# Shaping a minibinder against a Methanospirillum nucleotidyltransferase domain

The starting design is a helical minibinder of 87 residues, resting against a helix and the neighbouring strands of a nucleotidyltransferase domain-containing protein from Methanospirillum.

Target sequence: MKGGFHIFSVEILVISMISREQMVRTDPVVEDAISRYISRVREIFGESICQVLLFGSYARGEAGPESDIDLLVITTDPGWDTEYRLITMGYQIFSETGVMLSVKVRTTGEFDRAGNVSFLRNVKQEGVLVG

Starting design: MSEESFDEEVLEAAKLAYELMRKHGINPDDLGIDESRIKKLVKEAAKPKDPKPFLLYLFFNLLPRYNSSSPLKRDFRRLFREVRAAR

The binder's second helix lies along the target's Trp80, Tyr84 and Thr88. Its third covers the target's Ile87 and Tyr91 and reaches the strand from Leu101 to Lys104. Its fourth meets the target's Phe94, Met100, Asp68 and Asp70.

All structures and effects here come from computational prediction, and real binding may differ. Every substitution is in the binder, and each mutant is built on the current lead and compared with it.

## 1. What does L62Y+R77K do?

The model predicts a large loss. In the starting design, binder Leu62 nestles against target Glu83, Tyr84 and Ile87, while binder Arg77 forms a salt bridge with target Asp68. Tyrosine may crowd the first site, and lysine keeps the charge with less reach at the second. The mutant has no reliable placement, so these remain guesses.

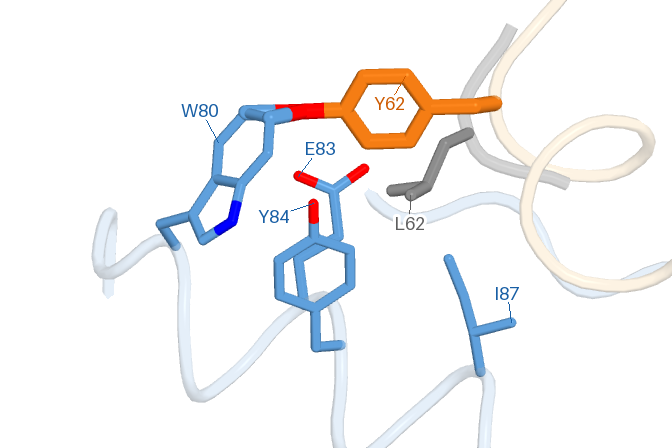
L62Y near target Glu83, Tyr84 and Ile87, with the old side chain gray, the new one orange and target residues blue. Only one of the repeated predictions is pictured each time, with dashes for its possible hydrogen bonds; the text follows the consensus of the predictions, so the two can differ.

## 2. How does A45L+N61D+L62Y fare?

It is far less likely to bind, by the model, which cannot dock it convincingly. Binder Ala45 sits against target Thr88, and binder Asn61 hydrogen-bonds to target Ser102, Lys104 and the Val103 backbone. Aspartate gives up asparagine's hydrogen-bond donor, while Leu45 and Tyr62 add bulk to the binder. Any of these could be responsible.

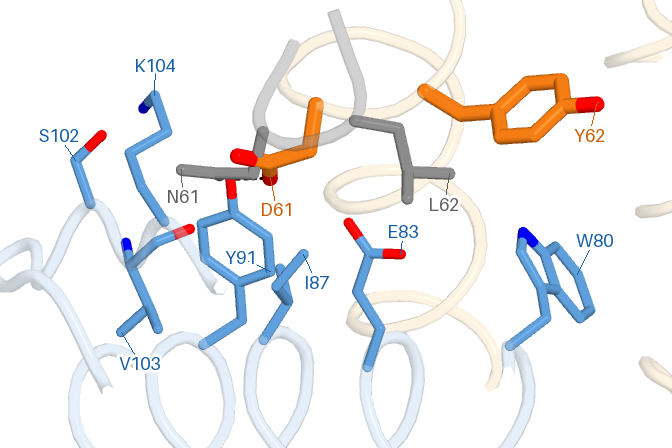
N61D and L62Y beside target Glu83, Ile87, Ser102, Val103 and Lys104.

## 3. What comes of N61W+R81Y?

Predicted binding falls sharply, and no dependable arrangement emerges. Binder Arg81 only brushes target Glu66, whereas binder Asn61 is tucked between target Ile87 and the strand. Tryptophan may simply be too big for that space, though the substitutions are not separated.

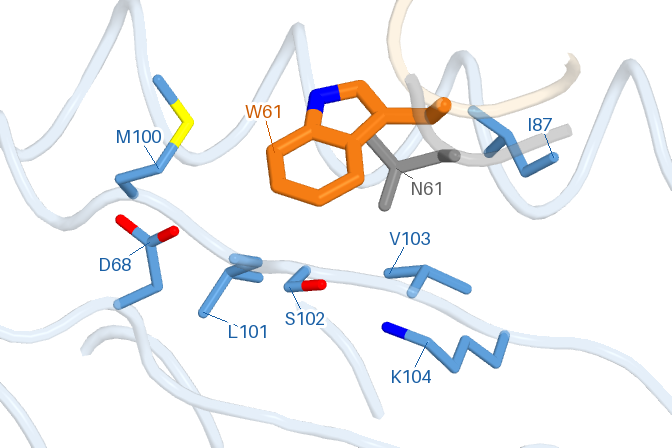
N61W among target Ile87, Ser102, Val103 and Lys104.

## 4. What about N61D+R77N?

This is a large predicted loss, with the binder's position left uncertain. Neutral Asn77 cannot keep the binder's salt bridge to target Asp68, and binder Asp61 puts negative charge near hydrophobic target Ile87. Both could make an already acidic part of the target less welcoming.

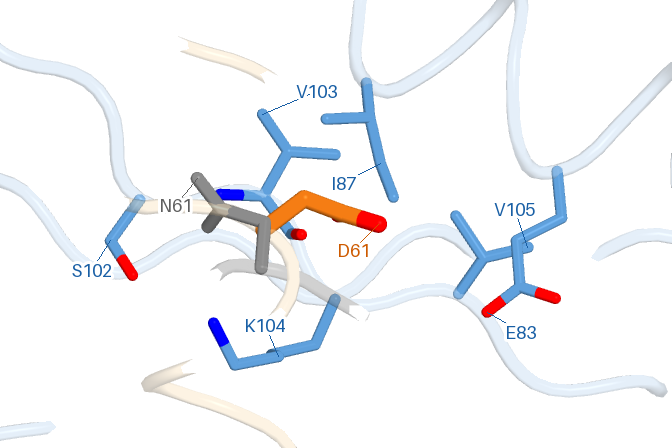
N61D, laid onto the earlier design's pose, near target Ile87, Ser102, Val103 and Lys104.

## 5. Where does N61A+P71A+F80M lead?

The mutant is much less likely to bind, by the model, and finds no trustworthy fit. Alanine removes binder Asn61's side-chain hydrogen bonds, and methionine replaces the binder ring that meets target Tyr91, Phe94 and Met100. Binder Pro71 has no lasting target contact. The cause cannot be assigned to one position, and the starting design is still the current lead.

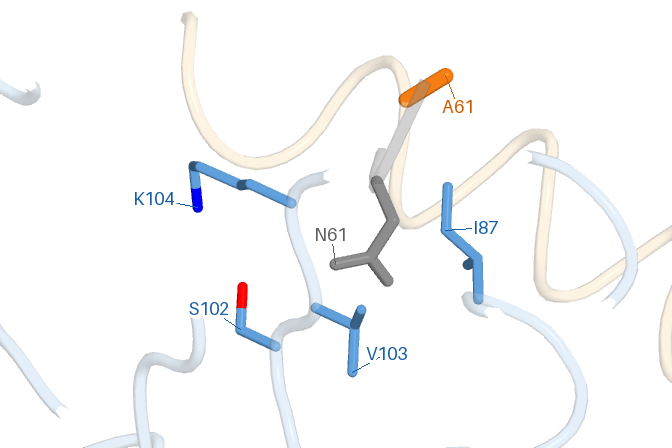
N61A next to target Ile87, Ser102, Val103 and Lys104.

## 6. What happens with P64L+S68D+K73R?

The result is a predicted gain. Binder Ser68 made no steady contact, but aspartate there forms a salt bridge with target Lys104. Binder Arg73 keeps the old lysine's bridges to target Asp68 and Asp70, although it lies near the like-charged Lys104. Binder Leu64 grazes target Ser102 and Lys104, where proline had no steady contact, and binder Asn61 loses its bond to Ser102.

Better charge matching is a plausible explanation, and removing a proline may also steady the helix. All three substitutions enter the current lead.

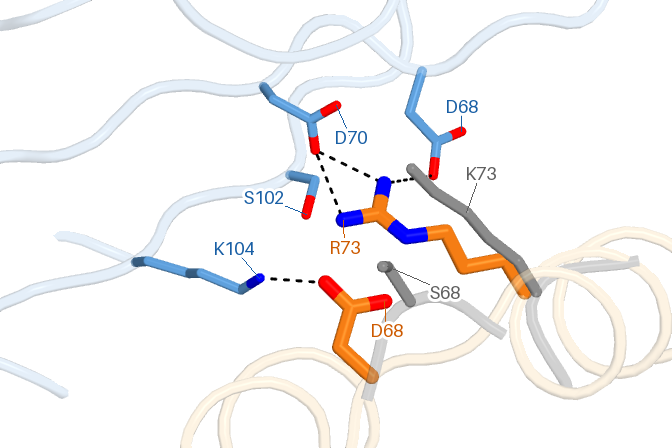
K73R and S68D with target Asp68, Asp70 and Lys104.

## 7. What is the effect of A13I+L58V+F80M?

The prediction is essentially unchanged. Binder Val58 touches target Tyr84 as well as Ile87, and binder Lys40 and Glu44 replace Ile38 and Leu62 against that tyrosine. Binder Met80 keeps target Phe94 and Met100 but lets go of Tyr91, while binder position 13 stays off the interface. Gains and losses may cancel, and the current lead stands.

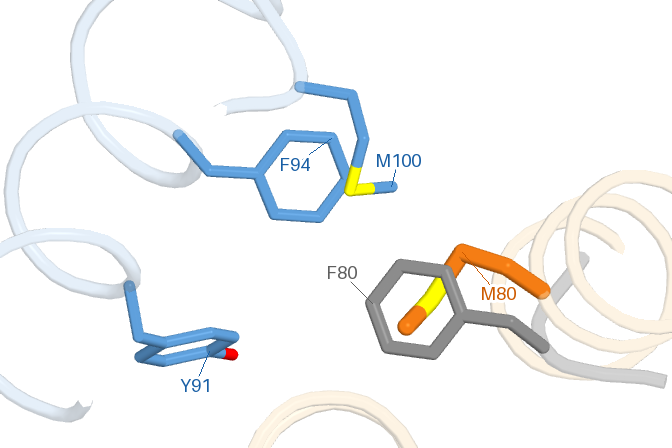
F80M facing target Tyr91, Phe94 and Met100.

## 8. How does the model take I38L+Y66G?

It finds this mutant less likely to bind. Binder Ile38 leans on target Tyr84, but leucine only skims Trp80. Binder Tyr66 has no steady target contact in the current lead, and glycine barely reaches target Phe119. Lost packing could explain the drop, as could a helix loosened by glycine.

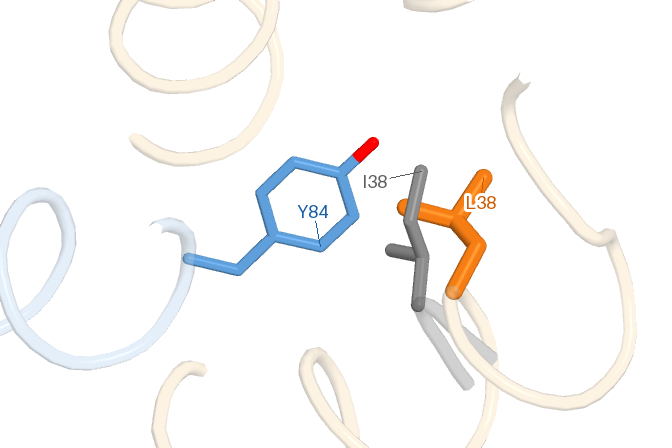
I38L beside target Tyr84.

## 9. What follows from L62V+R73L?

A large predicted loss follows. Binder Val62 retains target Tyr84 but no longer reaches Glu83 or Ile87. Binder Leu73 abandons the salt bridges to target Asp68 and Asp70, and the bridge from binder Asp68 to target Lys104 disappears too. Dismantling this charged network probably hurts, though the shorter valine may share the blame.

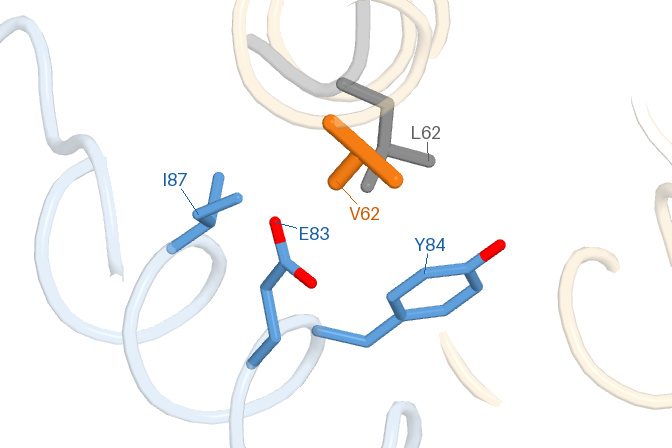
L62V near target Glu83, Tyr84 and Ile87.

## 10. How does R37L+P53Y turn out?

By the model, binding becomes far less likely. Binder Tyr53 packs against target Tyr91 and Phe94, where proline only grazed Tyr91. However, binder Leu37 settles on target Tyr84 instead of Trp80, and binder Ile38, Leu62 and Phe80 each lose some packing. New contacts evidently need not improve the prediction, and giving up arginine's contact with Trp80 may be costly.

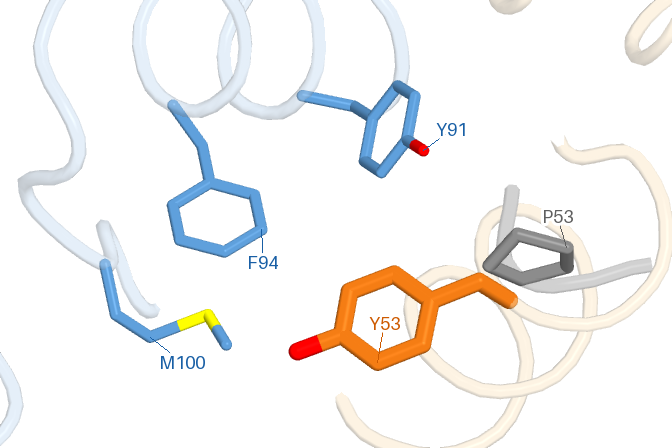
P53Y against target Tyr91, Phe94 and Met100.

## 11. What does L41I+L58V change?

The mutant is more likely to bind, by the model. Binder Ile41 spans target Trp80 and Tyr84, where leucine met only Tyr84, and binder Val58 moves from target Ile87 to Tyr84. Binder Lys40 packs on that tyrosine and forms a salt bridge with target Asp81, while binder Glu44 hydrogen-bonds to the tyrosine. Binder Ile38 and Leu62 withdraw from it.

These compact, branched side chains seem to seat the binder better around the aromatic rings. L58V also appeared in the neutral seventh mutant, so it may need the right partner. Both substitutions join the current lead.

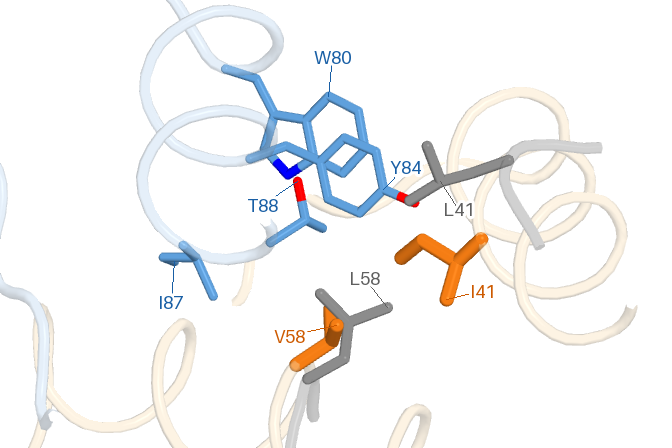
L41I and L58V, with the old binder laid onto the new pose, near target Trp80, Tyr84 and Ile87.

## 12. What is the outcome of F60K+N61A?

The model predicts a gain, and the pair is carried forward. Binder Phe60 hardly touched target Ser102, whereas lysine forms a salt bridge with target Asp68. Binder Ala61 stays on target Ile87 but gives up the hydrogen bond to the Val103 backbone. Binder Tyr57 adds contact with target Phe94 and a bond to the Gly90 backbone.

N61A was also part of the fifth mutant's large loss, so its effect cannot be read apart from its surroundings. Here, the new charge pair and closer tyrosine fit may outweigh the lost bond.

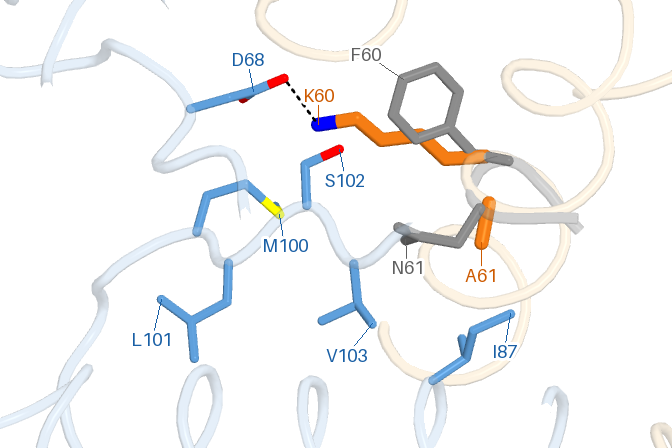
N61A and F60K near target Asp68, Ile87, Ser102 and Val103.

## 13. Where does P53F+F80L land?

It comes out about level in the model, so the current lead stays. Binder Phe53 extends proline's contact with target Tyr91 to Phe94 and Met100, while binder Leu80 loses hold of those last two residues. One ring appears to stand in for the other on this hydrophobic patch.

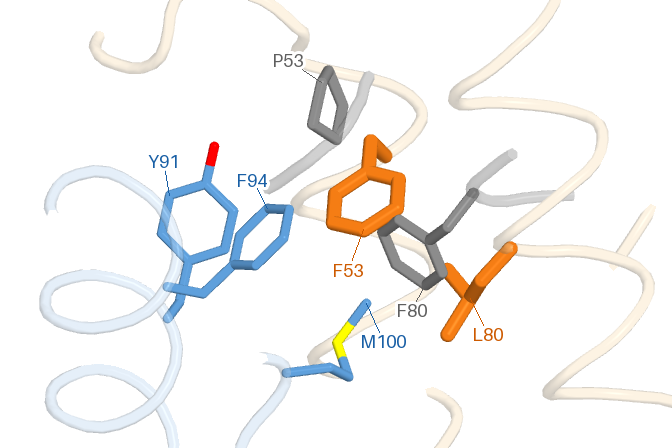
P53F and F80L around target Tyr91, Phe94 and Met100.

## 14. What does the model make of E3F+Y18K+F80L?

It predicts a loss. Binder Leu80 keeps target Met100 but misses Phe94, this time with no new ring to fill in, and binder Pro53 slips off target Tyr91. Thinner coverage of the patch is a likely cause. Binder positions 3 and 18 make no steady target contact before or after, though they could affect the fold.

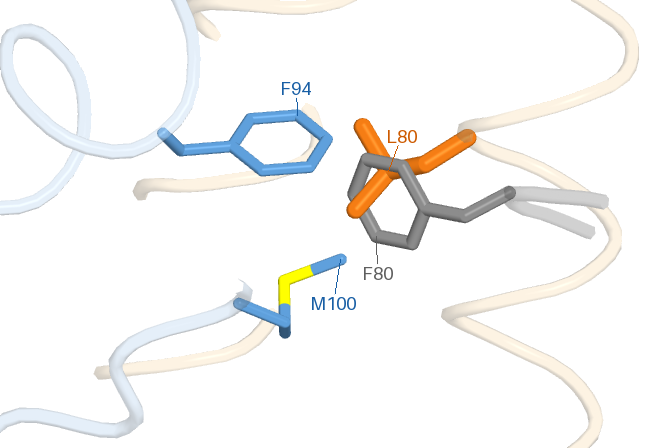
F80L beside target Phe94 and Met100.

## 15. How does K40Q+V83A compare?

There is no clear predicted difference, and neither substitution is kept. Binder Gln40 gives up lysine's salt bridge to target Asp81, but hydrogen-bonds to Trp80 and still lies against Tyr84. Binder position 83 remains out of contact. That salt bridge therefore looks replaceable.

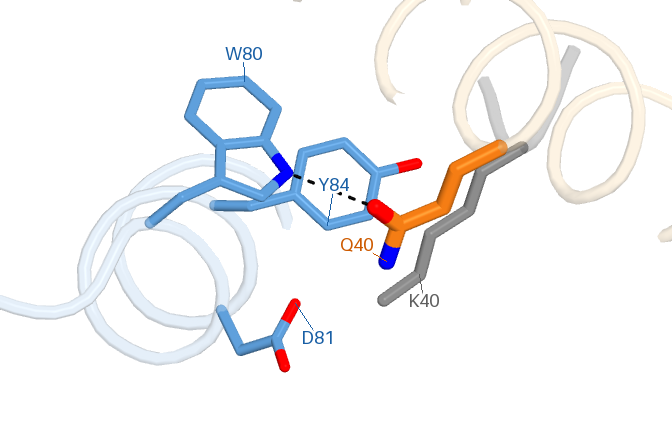
K40Q with target Trp80, Asp81 and Tyr84.

## 16. What results from R37V+Y57V+L64Y?

Binding is much less likely, by the model, which settles on no credible complex. Binder Tyr57 normally fits among target Ile87, Gly90, Tyr91, Phe94 and Met100, hydrogen-bonding to nearby backbone. Valine has neither its reach nor its hydroxyl, making it a strong suspect. But the binder also loses Arg37, which rests on target Trp80, and gains bulk at position 64 beside target Lys104.

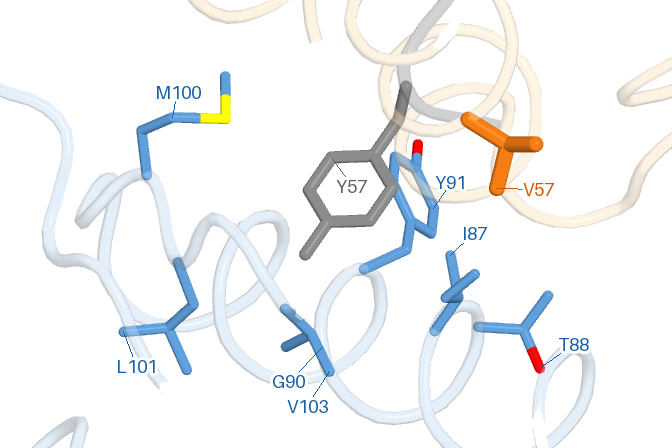
Y57V, laid onto the earlier design's pose, among target Ile87, Gly90, Tyr91, Met100 and Leu101.

## 17. And R37M+E44Q+D68S?

The predicted loss is large, and the placement is unreliable. Binder Ser68 cannot form a salt bridge to target Lys104, and binder Gln44 removes the charge from a hydrogen-bond partner of target Tyr84. Binder Met37 is long but lacks the positive charge that can favor arginine against a ring like target Trp80. Their separate costs are unknown.

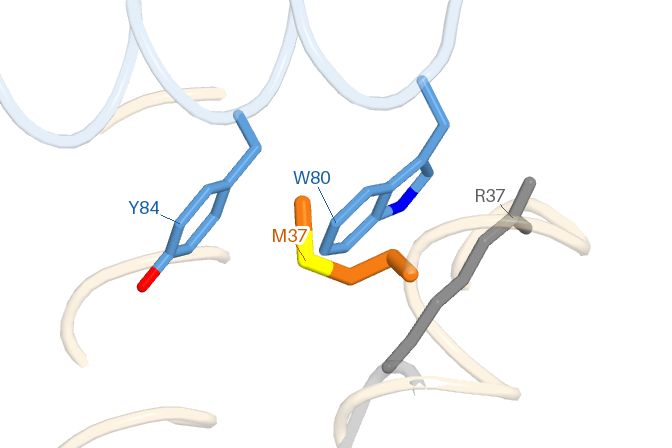
R37M, laid onto the earlier design's pose, near target Trp80 and Tyr84.

## 18. What does I41F+P53I+R65K bring?

It brings a steep predicted loss. The binder shifts, with its Phe41 touching target Tyr84 but not Trp80, and its Ile53 only skimming target Tyr91. Binder Lys65 loses arginine's salt bridge to target Glu83, and binder Lys40 and Glu44 lose interactions with target Asp81 and Tyr84. The bulkier phenylalanine may push the second helix out of place, though it is not tested alone.

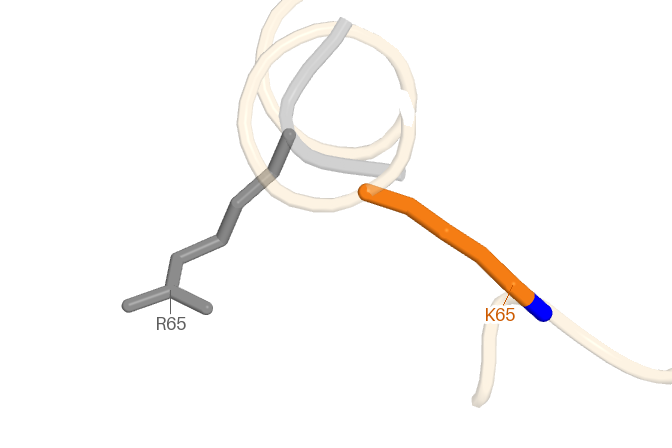
R65K, with the old binder laid onto the new pose and no target residue close enough to be drawn.

## The final design

The best design is the twelfth mutant, carrying L41I+L58V+F60K+N61A+P64L+S68D+K73R. By the model, it is far more likely to bind than the starting design, and its interface is predicted with confidence.

Final sequence: MSEESFDEEVLEAAKLAYELMRKHGINPDDLGIDESRIKKIVKEAAKPKDPKPFLLYVFKALLLRYNDSSPLRRDFRRLFREVRAAR

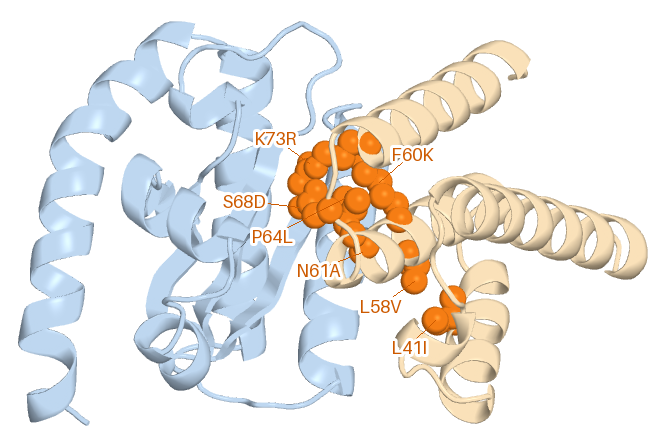
The whole final complex, with the target pale blue, the binder pale orange and side chains that differ from the start as orange spheres.

## What this target wants from a binder

Substitutions came in groups, so these preferences are inferences. Along the target's helix, the predictions favor compact hydrophobic side chains: binder Ile41 against Trp80 and Tyr84, Val58 against Tyr84, and Ala61 against Ile87. They also favor binder Arg37 on target Trp80 and a hydrogen-bond partner for target Tyr84 at binder position 44.

Around target Tyr91, Phe94 and Met100, they favor aromatic cover from binder Phe54, Tyr57 and Phe80. A ring at binder position 53 may stand in for Phe80.

At the charged edge, they favor opposite charges: binder Lys60 and Arg73 for target Asp68, with Arg73 also reaching Asp70, binder Arg65 for target Glu83, and binder Asp68 for target Lys104.

The predictions argue against breaking that network, shrinking binder Tyr57 or placing bulky rings at binder positions 41, 61 and 62. Aspartate at 61 and every replacement tried for binder Arg37 or Leu62 also appeared only in mutants with large predicted losses.